Interviewer: The target is a putative Fis-like DNA-binding protein from Pseudomonadota: MQSDGKLSLAVRESLDEYFTHLDGQPPHAIYDMVLGCVEKPMLEYVLNKVGGNQSKAAEMLGINRNTLRKKMAIYGLE

The starting binder is a nanobody, numbered sequentially along its chain: QVQLQESGGGLVQPGGSLRLSCAASGFVSSILVMRWYRQAPGEEREFVAFITRITGVINYADSVKGRFTISRDNGKNTLYLQMNSLKPEDTAVYFCVAQEGLLPGSWGQGTQVTVSS

How does it sit?

Designer: Mostly against helices. In CDR2, T52, R53, I54 and T55 hydrogen-bond to target D32. CDR1's L32 and V33 and CDR3's Q99 surround target M33, while binder L102 nestles among target S14, L15, Y18, M33 and V34. All structures and binding effects here are computed, not measured.

Interviewer: Will S29T let the binder engage the target more strongly?

Designer: No, about as strongly, by prediction. In CDR1, serine only grazes target K40 and Y75. Threonine hydrogen-bonds to K40, but binder F50 loses target A29. The starting design remains the template, our running best.

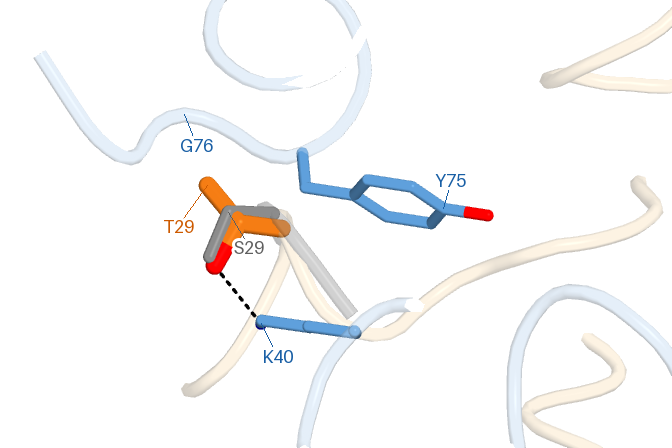
S29T beside target K40, Y75 and G76, with the old side chain gray, the new orange and target residues blue. Throughout, dashed lines are the polar contacts of just the one model drawn; the description keeps to bonds found in a majority of the models.

Interviewer: Is L32I/T55R/L102S expected to keep, gain or lose binding?

Designer: Likely to lose it, heavily, with no reliable pose. Both leucines cover target M33, and T55 bonds to target D32. Stripping hydrophobic surface and crowding a polar site could each hurt.

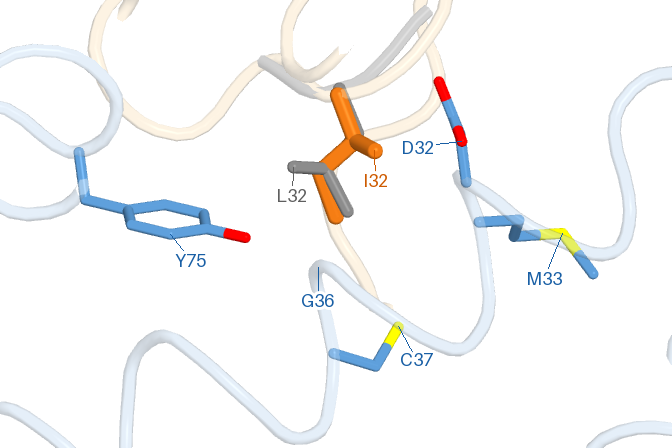
L32I beside target M33 and G36.

Interviewer: Which direction does affinity move with V33L/F50Y/R53L?

Designer: Downward, in the prediction. Binder position 33 loses target M33, position 50 loses target A29, and position 53 gives up its packing and hydrogen bond with target I74. The thinner interface probably explains the drop.

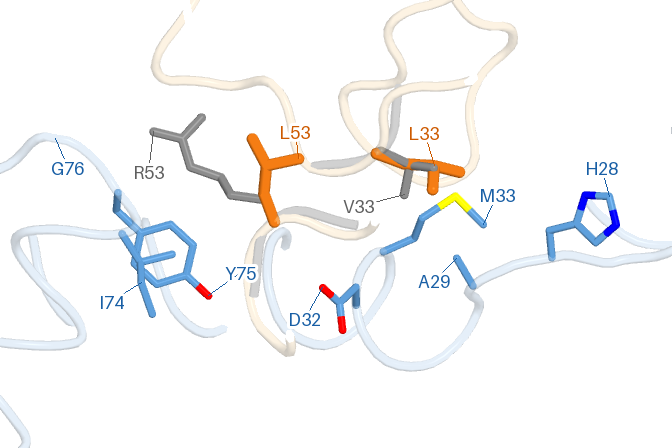
R53L and V33L near target A29, M33 and I74.

Interviewer: Does F50W/I54V/L102R give the target a stronger partner?

Designer: No, a far weaker one is predicted, without a dependable placement. Arginine brings charge into L102's hydrophobic site, valine shortens the reach toward target L35 and Y75, and tryptophan adds bulk by target H28. Any could be responsible.

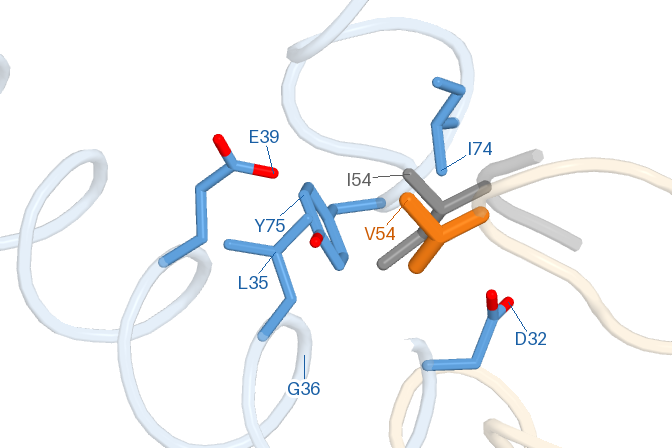
I54V near target D32, L35 and Y75.

Interviewer: Will S30Y make the binder hold more strongly?

Designer: No, less strongly, as modelled. Tyrosine rests against target K40, which serine only brushes, but binder L32 and V33 both lose target M33. L32 picks up target Y75, suggesting that the ring displaces CDR1.

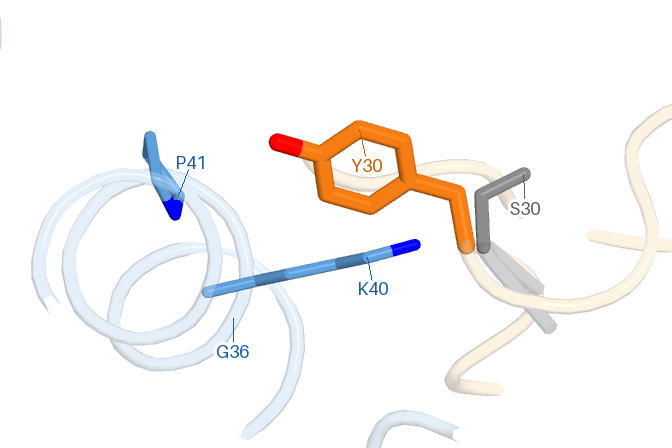
S30Y beside target G36, K40 and P41.

Interviewer: Should F50Y/T55S/G101S keep, gain or lose binding?

Designer: Likely to gain, and this candidate becomes the template. Y50 retains target H28 but not A29. S55 keeps the hydrogen bonds to target D32 while shedding threonine's packing, and S101, like glycine, skims target M33 and C37. These contacts don't explain the gain.

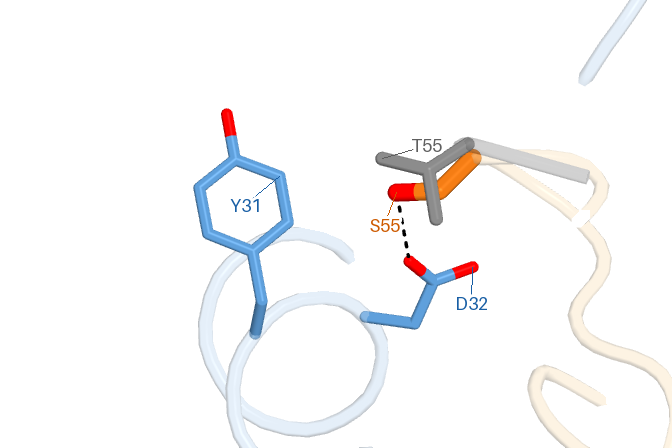
T55S beside target Y31 and D32.

Interviewer: Where does affinity go with V33L/V57E/G105V?

Designer: Sharply downward, by computation, and no convincing pose emerges. Only V33 has steady contacts beforehand, with target A29 and M33. Glutamate might be unwelcome in a loop gripping an aspartate, but its effect isn't isolated.

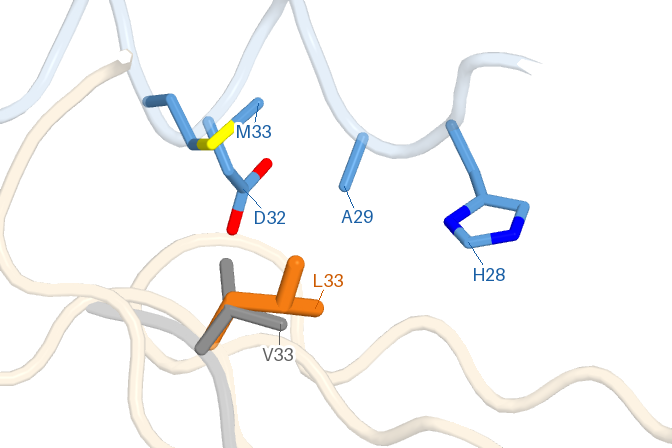
V33L near target H28, A29 and M33.

Interviewer: Could you check whether V33L/R53L/V57E makes a stronger partner?

Designer: A much weaker one is expected, with its placement unresolved. R53 normally contacts target D32 and I74. Removing it while adding glutamate makes CDR2 more negative, possibly repelling that aspartate. This candidate shares V33L and V57E with the previous one, so neither can be singled out.

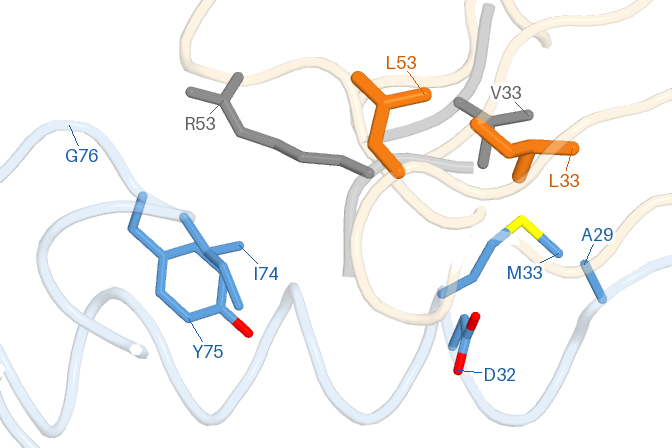
V33L and R53L near target D32, M33 and I74.

Interviewer: Will S29Y/S30R/L102R engage the target more strongly?

Designer: No, far less strongly, and the predicted pose is unreliable. The template's S29 hydrogen-bonds to target K40. Tyrosine could disrupt that, R30 could repel the lysine, and R102 again puts charge on a hydrophobic patch.

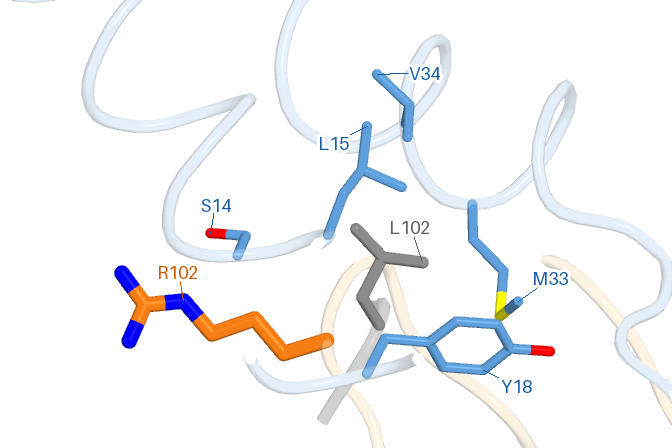
L102R laid onto the earlier design's pose, near target L15, Y18, M33 and V34.

Interviewer: Is L32E alone expected to keep, gain or lose binding?

Designer: Likely to lose a great deal, leaving no clear binding position. Leucine lies against target M33 and G36, where glycine leaves room on the helix. Burying a carboxylate there, near target D32, is probably costly.

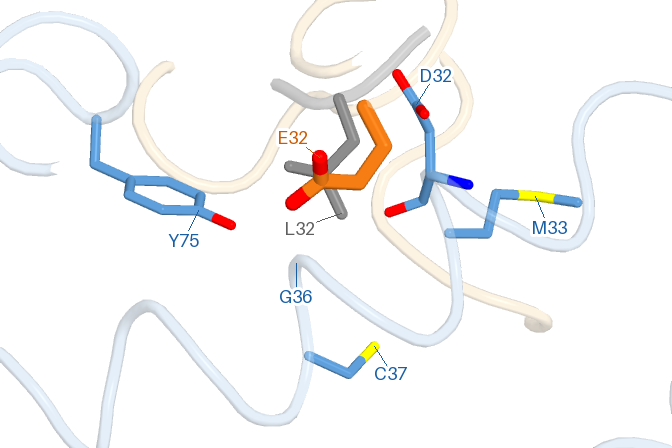
L32E beside target D32, M33 and G36.

Interviewer: Which way does R53D move affinity?

Designer: Downward, as computed. The backbone bond to target D32 survives, but aspartate loses both the packing and the hydrogen bond with target I74. Binder K76 now bonds to that residue's backbone, apparently without compensating.

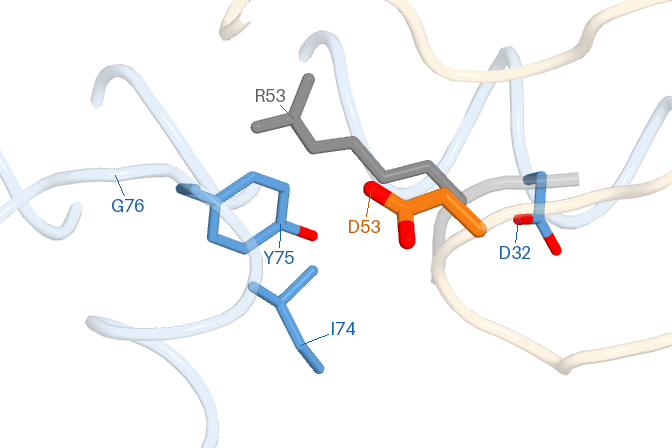
R53D near target D32, I74 and Y75.

Interviewer: Does V28T/R53L/G105V offer a stronger partner than the template?

Designer: Yes, a stronger one is predicted, and it becomes the template. Leucine loses arginine's hydrogen bond to target I74 but still packs there. Binder positions 28 and 105 make no steady contact before or after. Elsewhere, binder S30 gains a hydrogen bond to target K40, and binder L103 settles against target E17 and Y18. The loops may shift, though no single edit can take credit.

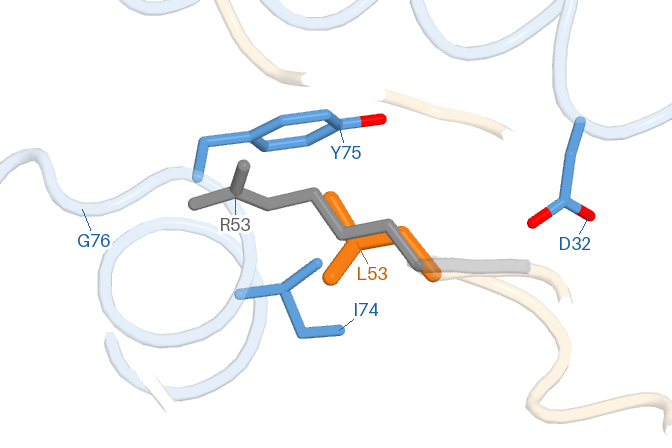
R53L near target D32, I74 and Y75.

Interviewer: Will S30T/I54S/Q99E strengthen the hold?

Designer: No, the modelled hold is far weaker, with no settled pose. Serine removes the hydrophobic bulk that I54 sets against target L35 and Y75. Glutamate brings charge beside target M33, and threonine may disturb the bond to target K40.

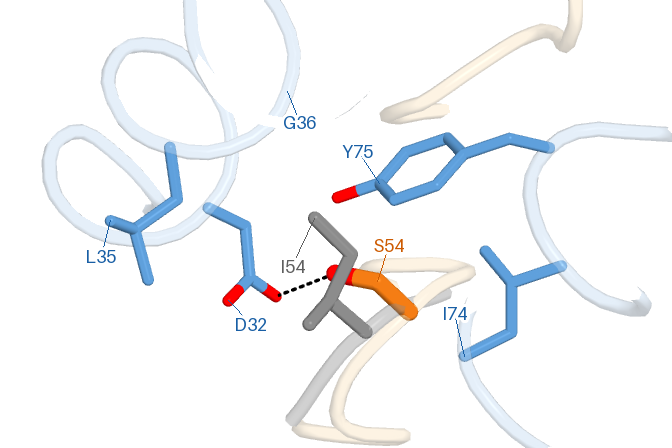
I54S near target D32, L35 and Y75.

Interviewer: Would V33I/L53G/L103T keep, gain or lose binding?

Designer: Likely to lose badly, and its position is uncertain. Glycine leaves no side chain for target I74, threonine offers less than L103 to target E17, Y18 and H21, and isoleucine adds bulk by target A29 and M33. Lost packing is a plausible cause.

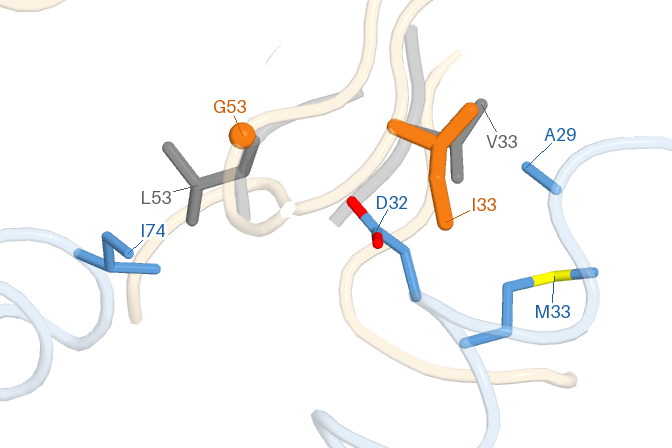
V33I and L53G near target A29, M33 and I74.

Interviewer: Which direction does affinity take with V33L alone?

Designer: Upward, by prediction, making this the template. Leucine keeps target A29 and M33 and also reaches target H28, although binder L53 loses its backbone bond to target D32. The longer side chain seems to fill space here. Earlier candidates containing V33L may suffer from their accompanying edits or different templates.

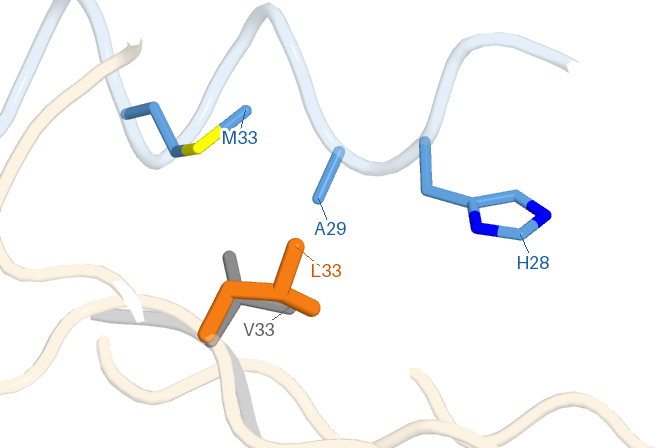
V33L beside target H28, A29 and M33.

Interviewer: Is L32V/L53M/S55R a stronger partner?

Designer: No, a far weaker one is computed, lacking a trustworthy pose. Valine may fall short of target M33 and G36, methionine alters the side chain meeting target I74, and arginine may not fit where serine bonds to target D32.

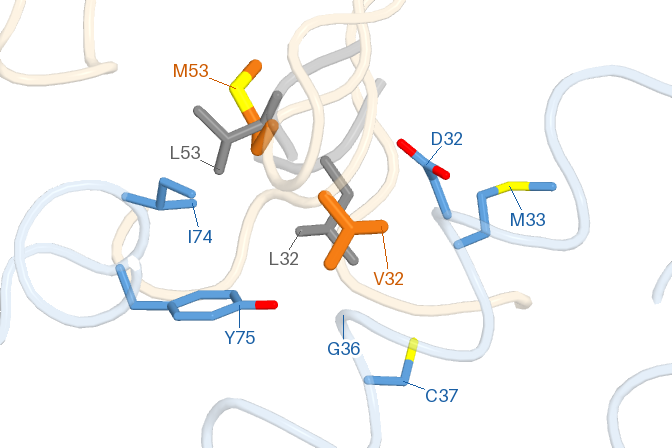
L32V and L53M near target M33, G36 and I74.

Interviewer: Will S29A/Y50F/T52R let it engage more strongly?

Designer: No, much less strongly, with no credible predicted arrangement. S29 only brushes target K40 in this template, and phenylalanine already meets target H28 in the starting design. That makes T52R the likeliest cause, though unproven, since it replaces a compact hydrogen-bonding partner of target D32.

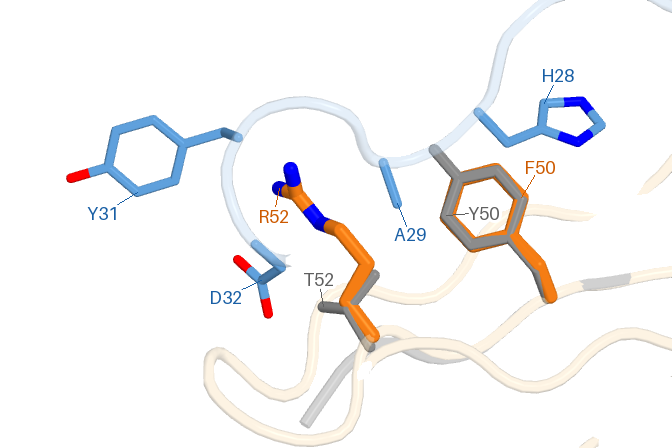
T52R and Y50F laid onto the earlier design's pose, near target H28, A29 and D32.

Interviewer: Which design is best overall?

Designer: The one carrying V28T/V33L/F50Y/R53L/T55S/G101S/G105V: QVQLQESGGGLVQPGGSLRLSCAASGFTSSILLMRWYRQAPGEEREFVAYITLISGVINYADSVKGRFTISRDNGKNTLYLQMNSLKPEDTAVYFCVAQESLLPVSWGQGTQVTVSS

It is predicted to bind far better than the start, with a confidently modelled interface.

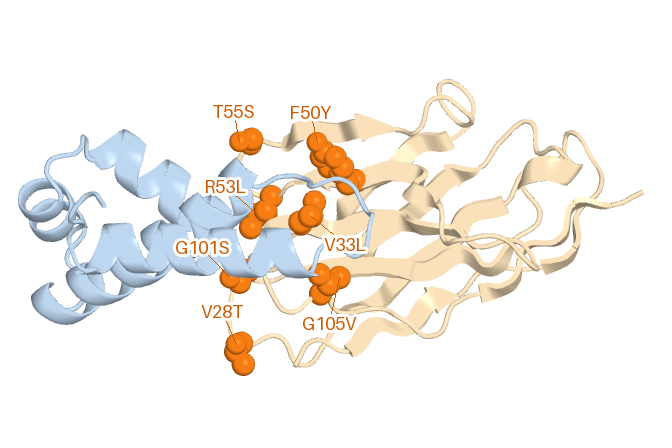
The whole final complex, with the target pale blue, the binder pale orange and side chains that differ from the start as orange spheres.

Interviewer: What does this target want from a binder?

Designer: The predictions favor small hydroxyl side chains at binder positions 52 and 55, which join the CDR2 backbone in hydrogen-bonding to target D32. Around that they favor hydrophobic packing: binder L32, L33 and L102 around target M33, binder I54 against target L35 and Y75, binder L53 on target I74, and binder L103 by target Y18. Binder aromatics F47 and Y50 meet target H28, while binder S30, R35 and Y37 hydrogen-bond to target K40, H28 and Q25, respectively.

Single edits argue against acidic residues at binder positions 32 and 53, and tyrosine at 30. Combined edits suggest, less certainly, avoiding arginine at 52 or 55, polar or charged residues at 102, smaller ones at 54, and glutamate at 57. Context matters too: V33L/F50Y/R53L lowers predicted affinity in the starting design, yet all three belong to the design the predictions favor most.